# Fitting a minibinder to a phage ABA sandwich domain

The target was a phage ABA sandwich domain-containing protein from Rhizobium leguminosarum, and the sequence used may represent just one domain of it. The binding site ran along a pair of strands and their connecting loop, with neighboring helix and loop residues at its edge.

Target sequence: MTLSELIEALENATRPDREIDAQIWLLLTEGATRSTSHIVSATNAWPHFDIDETRDSSGRLITVPAYTASVDAAMDLAVAKVDDGATDIEVAYRSVDGNPHGRAEICGPTVFGMAKSKTPAMALVLATLKAIQAKLADAALRDQGTAPQEPRP

Starting binder, 69 residues: GIVVIPVKNVTVELFDDYGILTLYPRDDEDAEPLAYDVKEKDKDKAAELVELVNGPEDPADKKVAIDRN

Folding the sequences together gives this model.
Amino acid sequence: MTLSELIEALENATRPDREIDAQIWLLLTEGATRSTSHIVSATNAWPHFDIDETRDSSGRLITVPAYTASVDAAMDLAVAKVDDGATDIEVAYRSVDGNPHGRAEICGPTVFGMAKSKTPAMALVLATLKAIQAKLADAALRDQGTAPQEPRP
Amino acid sequence: GIVVIPVKNVTVELFDDYGILTLYPRDDEDAEPLAYDVKEKDKDKAAELVELVNGPEDPADKKVAIDRN
């Protein structure tokens, strides 16, 4: 899944989502893989359902962080990926006419991202992905020798 | 392929809020747990698996089979 597709999926999401969390991990972890397996019973005495496995580059099975469900996990992601030593990261719960939502903003000399979503954790993840997208766009322009060095919305 | 995990060698936990099914090796405190994601639609089935594995029946004859595509 591309970064743009992941941002769109998260923008359309209405609740925390383990598949979105896993796609974030796959996007940001080189050599990571994800596969689906089935728990089955030959006698139909056991539950049948799918499980998803996520592995690092060495093939070790890992627990995908609950980015979209946990503000702590979302903050760890933002700090790890977009903090450049002078970055402000804000996340807020807001309620307007009984309609709760989350809002997040990431702002620094070289980084910017802002988002709203159904929950604070989802908003912070979305703001983080947008900040990464902006950084990648600026890096691509710099590789062509004309990129400005300031963040762009 | 199918990977068979004898239930006598693990304990099982389901973190319902996150949809994570975790298998803990019984005899190796240093071993990493095996963690799998379970879709929302299958959480009740995963809970049944946990009850089966951790339940009062003798676990020695129970097996969890995982079919990998």

In the starting design, binder strand 4 made a backbone hydrogen bond with target D52, and strand 5 did so with target H38 and V40. Binder helix 1 lay against target W46, P47 and F49.

All structures and binding effects here were model predictions, and experiments might show otherwise. Each trial was compared with the baseline, the best design up to that point, and its mutations were dropped unless it became the new baseline.

## Trial 1: E48V

With E48V, the binder was far less likely to bind, by the model. The glutamate in helix 1 had rested against target P47, and the variant had no reliable bound position. Valine is shorter and less suited to helices, which may have mattered, but the lost contact alone hardly explained so large a drop.

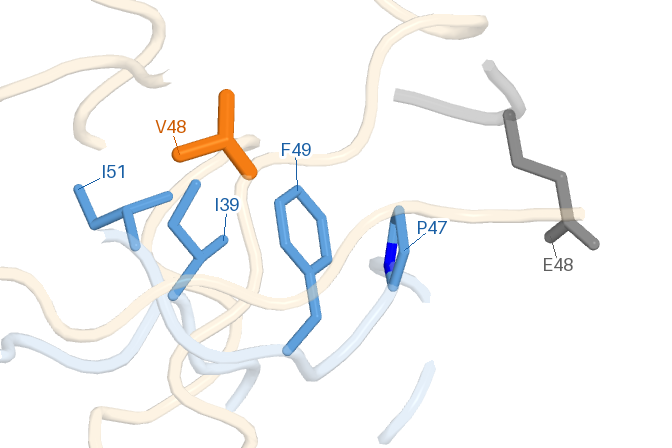
E48V, with the variant overlaid on the earlier pose near target P47 and F49, showing the old side chain in gray, the new one in orange and target residues in blue. Throughout, dashed lines are the polar contacts of just the one model drawn; a bond that most other predictions lack is treated as absent in the text.

## Trial 2: D67E

D67E scored about level with the baseline. This strand 5 residue kept its backbone hydrogen bond to target H38, although glutamate no longer packed against the histidine. Main-chain bonds can survive a change of side chain, and the longer acid apparently offered no advantage.

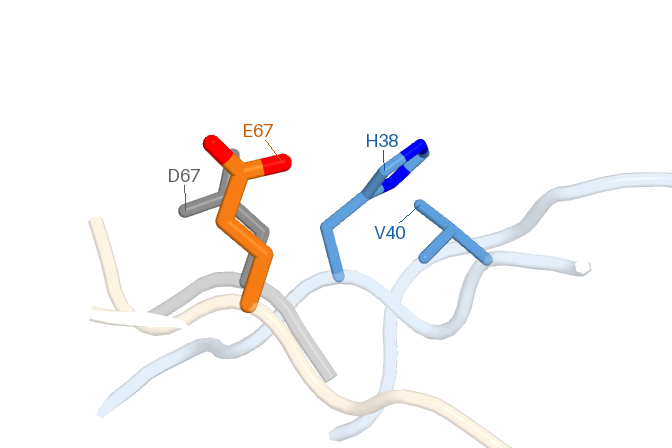
D67E beside target H38 and V40.

## Trial 3: R68P

R68P was predicted to bind about as tightly as the baseline. The strand 5 arginine had formed a salt bridge with target E53 while lying near the like-charged target R55. Proline only grazed target T36 and S37. Losing an attraction and a repulsion together may have left little net change.

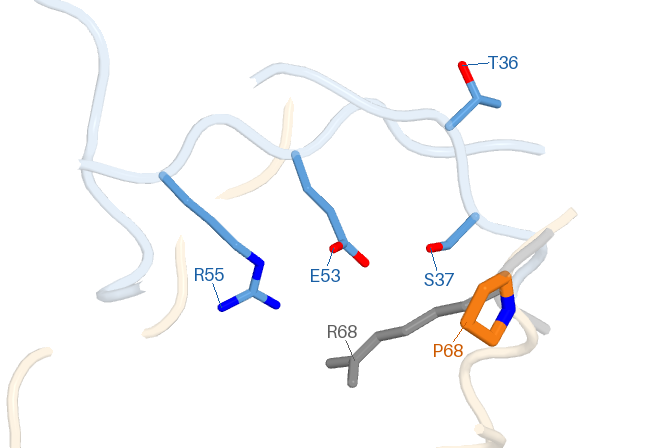
R68P with target T36, S37, E53 and R55.

## Trial 4: D37V

D37V scored far below the baseline. In strand 4, the aspartate had formed salt bridges with target R18 and R34 and a backbone hydrogen bond with target D52. With valine, the model could not place the binder confidently. A neutral side chain cannot balance those arginines, which probably explained the loss.

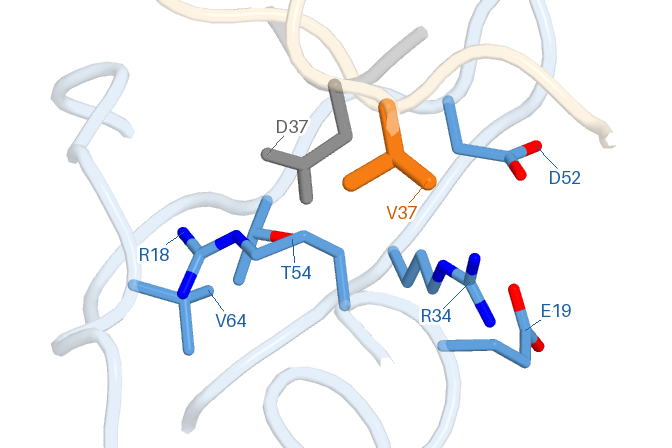
D37V near target R18, R34 and D52.

## Trial 5: K45L

K45L left the score essentially unchanged. Leucine lay against target P47 and F49, just as the helix 1 lysine had. The hydrocarbon part of lysine presumably supplied enough nonpolar surface already.

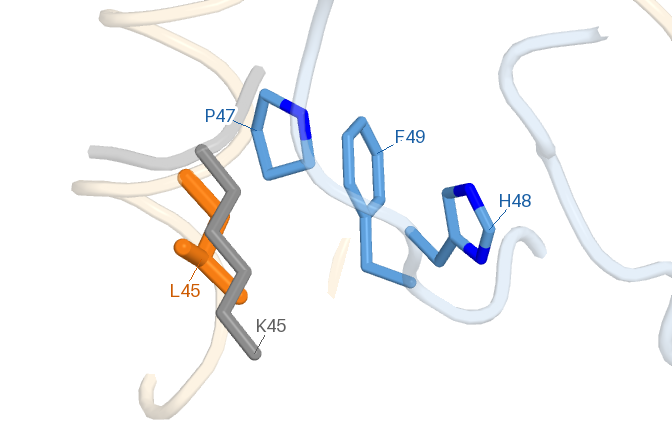
K45L beside target P47, H48 and F49.

## Trial 6: Y36A, D37L, D42V

Together, Y36A, D37L and D42V were far inferior by the score, and no dependable complex emerged. Binder Y36 in strand 4 had covered target I51, E53 and L61, while D42, in the following loop, had touched target F49. Removing the aromatic ring and the charge at binder position 37 could both have hurt, but the effects were inseparable here.

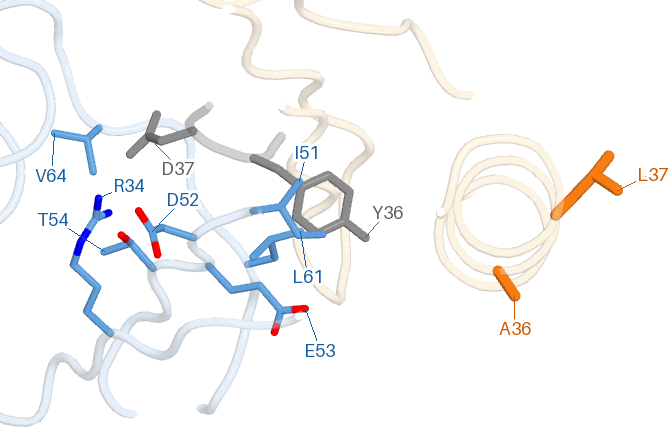
Y36A and D37L, with the variant overlaid on the earlier pose near target R34, I51, E53 and L61.

## Trial 7: I66L

I66L made no appreciable difference to predicted binding. The strand 5 isoleucine had packed against target I51, whereas leucine found no consistent partner. That nonpolar contact therefore seemed dispensable.

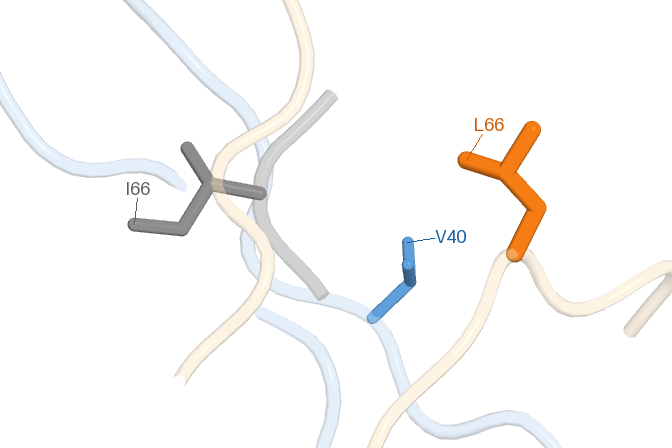
I66L near target V40, with the old binder overlaid on the new pose.

## Trial 8: A35T, A46V, N69T

The combination of A35T, A46V and N69T was predicted to bind more tightly and became the baseline. In strand 4, T35 hydrogen-bonded to target T63, where alanine had only packed. V46 in helix 1 kept the contact with target F49, and the terminal residue went from brushing target T36 to brushing target H38. The new hydrogen bond was a plausible contributor, although no mutation was tested alone.

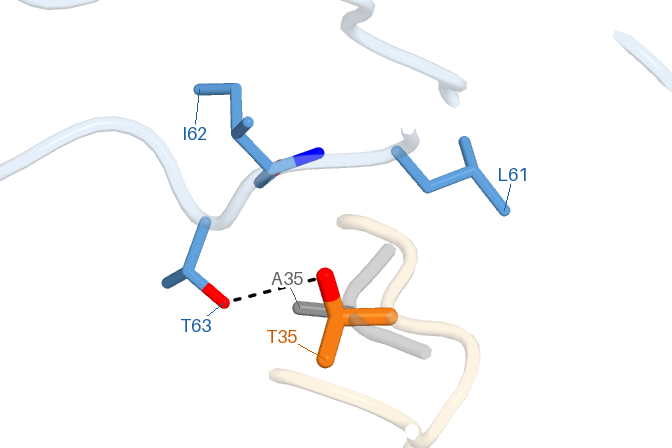
A35T with target L61, I62 and T63.

## Trial 9: E32Y, T35I, D37M

E32Y, T35I and D37M made the design far less likely to bind, by the model. The binder's loop residue 32 traded a salt bridge with target R60 for packing, and I35 could not hydrogen-bond to target T63. M37 retained the backbone bond to target D52 but lost both arginine salt bridges. Nonpolar contact apparently compensated poorly for this set of polar interactions.

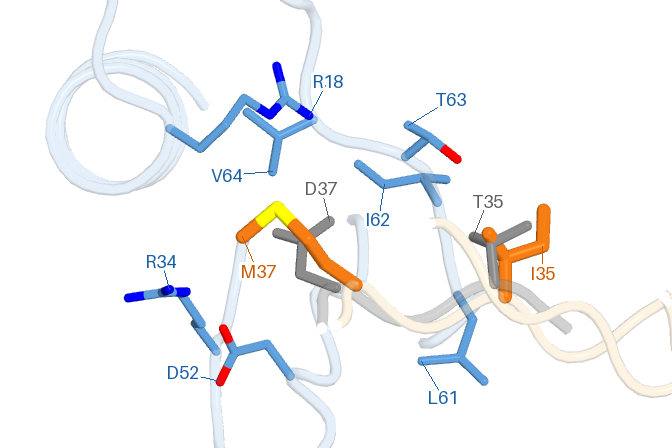
T35I and D37M near target R18, R34, D52 and T63.

## Trial 10: K39L, I66T, R68T

The variant carrying K39L, I66T and R68T scored far below the baseline. The binder's loop residue 39 gave up its salt bridge with target D52 and leaned on target D50. Neither new threonine held a steady contact, so the links to target I51 and E53 disappeared. The binder also shifted, with its N-terminal G1 and V3 now bonding to the backbone of target H38. Earlier changes at binder positions 66 and 68 had been tolerated, but those used different side chains, so K39L could not be singled out.

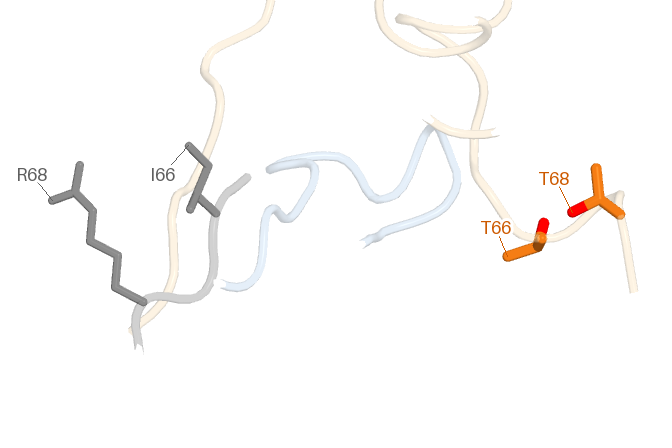
I66T and R68T, with the old binder overlaid on the new pose and no target residue close enough to draw.

## Trial 11: Y36F, D42N, V46A

Y36F, D42N and V46A together were neither superior nor inferior by the score. Binder F36 still covered target I51 and E53, though no longer L61, while N42 and A46 both stayed against target F49. Barring offsetting effects, the tyrosine hydroxyl, the loop charge and the larger valine each seemed to contribute little.

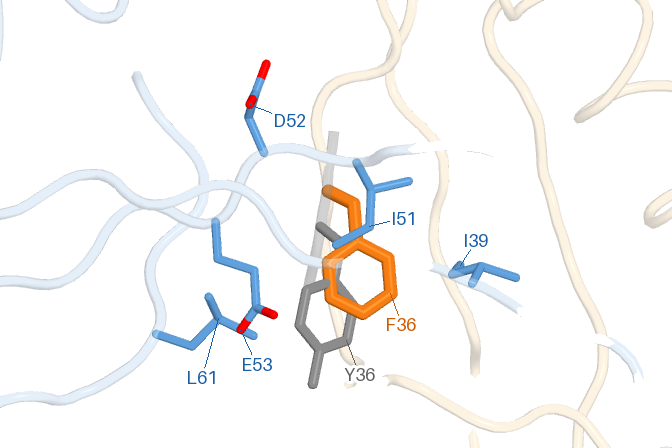
Y36F near target I51, E53 and L61.

## Trial 12: D37L

On its own, D37L was predicted to bind far more weakly. Leucine preserved the backbone hydrogen bond with target D52 but lost the salt bridges to target R18 and R34, and the contacts of helix 1 rearranged. Valine and leucine had now both scored poorly as single mutations, strengthening the inference that this position needed its negative charge.

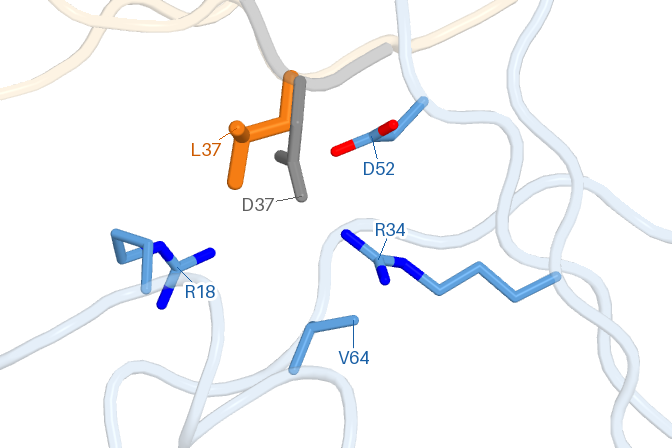
D37L with target R18, R34, D52 and V64.

## Trial 13: Y18E, L21I, K45Q

Combining Y18E, L21I and K45Q gave a design far inferior by the score. Binder Y18 in strand 3 had packed against target R18, which glutamate scarcely reached despite its opposite charge. Binder position 21 remained marginal to the interface, and Q45 kept target P47 but lost F49. Reduced packing in either place might have been responsible.

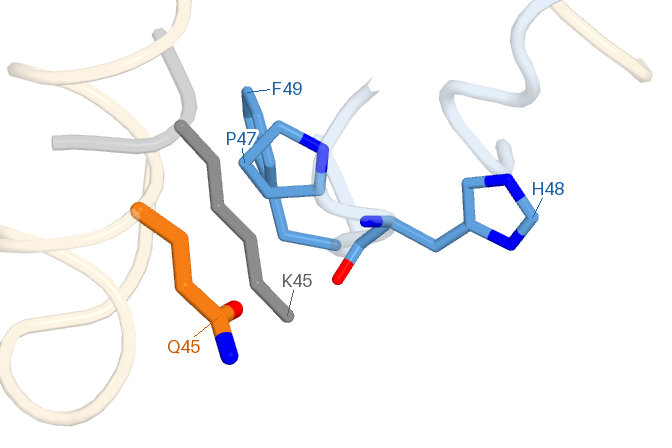
K45Q beside target P47, H48 and F49.

## Trial 14: I2M

I2M scored above the baseline and replaced it. Isoleucine in the binder's N-terminal loop had made only glancing contact with target V40, whereas methionine packed against it. The longer, flexible side chain probably reached this nonpolar surface more easily.

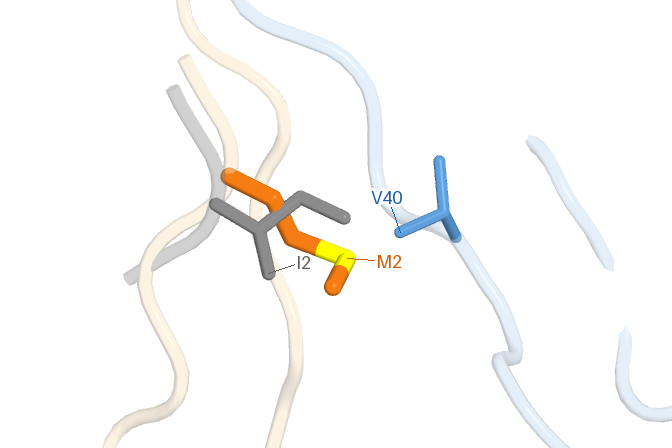
I2M beside target V40.

## Trial 15: D67T

D67T made the binder more likely to bind, by the model, and was carried forward. The backbone hydrogen bond with target H38 persisted. Elsewhere, binder K63 gained a backbone bond with target A42, and binder L49 added contacts with target V40 and S41. Threonine favors strands more than aspartate or glutamate does, so it may have helped strand 5 settle along the target.

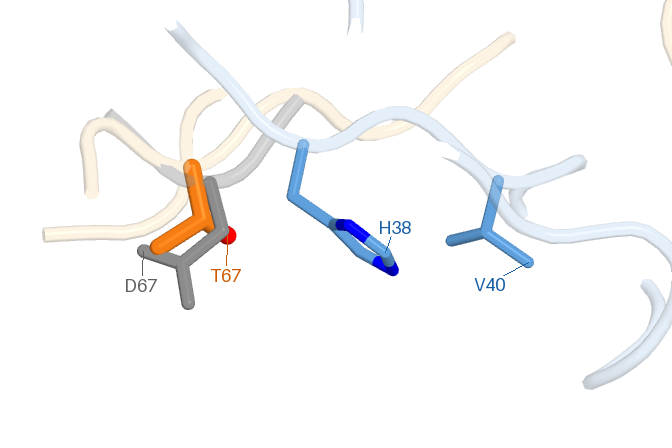
D67T with target H38 and V40.

## Trial 16: Y18E, V46T, A65L

With Y18E, V46T and A65L, predicted binding was far weaker. Binder E18 again made little contact with target R18, while T46 stayed against target F49. In strand 5, L65 kept its backbone bond to target V40 and added packing there, but binder L49 lost target I39, V40 and S41. Y18E had now appeared in two large declines, making it suspect without isolating its effect.

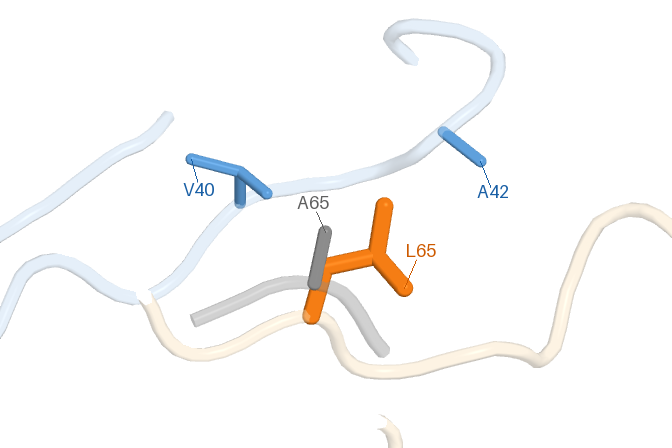
A65L beside target V40 and A42.

## Trial 17: Y36A, D37T, E48D

The set Y36A, D37T and E48D scored far below the baseline. Binder A36 reached only target I51, T37 lost the arginine salt bridges, and the shorter D48 kept target P47 but not W46. The neighboring polar links to target T63 and from binder K39 to target D52 also vanished. The result fitted a need for charge at binder position 37, though all three mutations removed contacts.

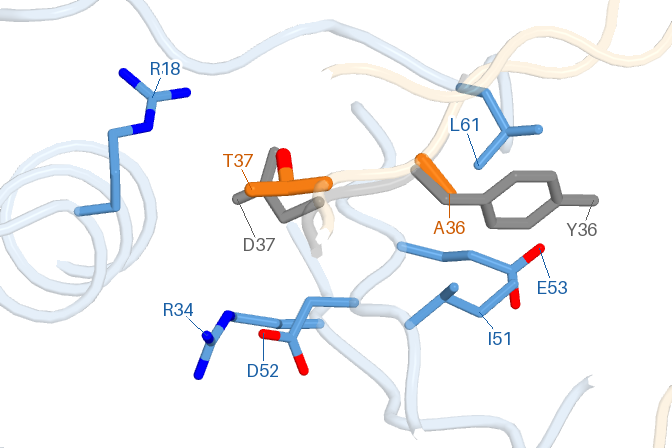
Y36A and D37T near target R18, R34, I51, E53 and L61.

## Trial 18: L49N

L49N was inferior to the baseline by the score. The helix 1 leucine had nestled against target I39, V40, S41 and F49, and asparagine retained only F49. A polar amide was probably a poor match for this largely hydrophobic patch.

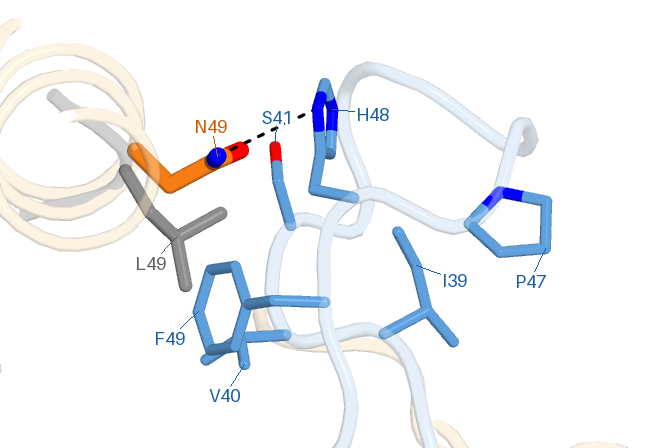
L49N among target I39, V40, S41 and F49.

## The final design

The best design came from trial 15 and carried I2M, A35T, A46V, D67T and N69T. It scored far above the starting binder, and its interface was predicted with confidence.

Final sequence: GMVVIPVKNVTVELFDDYGILTLYPRDDEDAEPLTYDVKEKDKDKVAELVELVNGPEDPADKKVAITRT

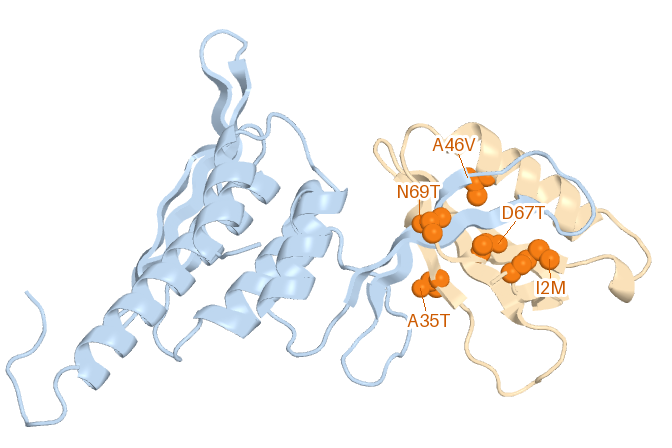
The final complex, with the target in pale blue, the binder in pale orange and side chains that differ from the start as orange spheres.

## What this target wants from a binder

The predictions most clearly favored an acidic side chain at binder position 37, where aspartate paired with target R18 and R34. Every variant with a neutral residue there scored far lower, even when the backbone bond survived. They also favored strand pairing along target H38, V40 and A42, with threonine at binder position 67, and nonpolar side chains at binder positions 49 and 2, namely leucine against target I39 and F49 and methionine against target V40.

Evidence from combined mutations was less certain. It favored aromatic rings at binder positions 18 and 36, a hydrogen-bonding threonine at 35, and the salt bridges from binder E32 and K39. Binder positions 45, 66 and 68 each tolerated a single substitution.

The changes to avoid, by these predictions, were neutralizing binder D37, making L49 polar and replacing E48 with valine. Extra hydrophobicity appeared to help where it met nonpolar target surface, but not where it displaced a well-matched charge.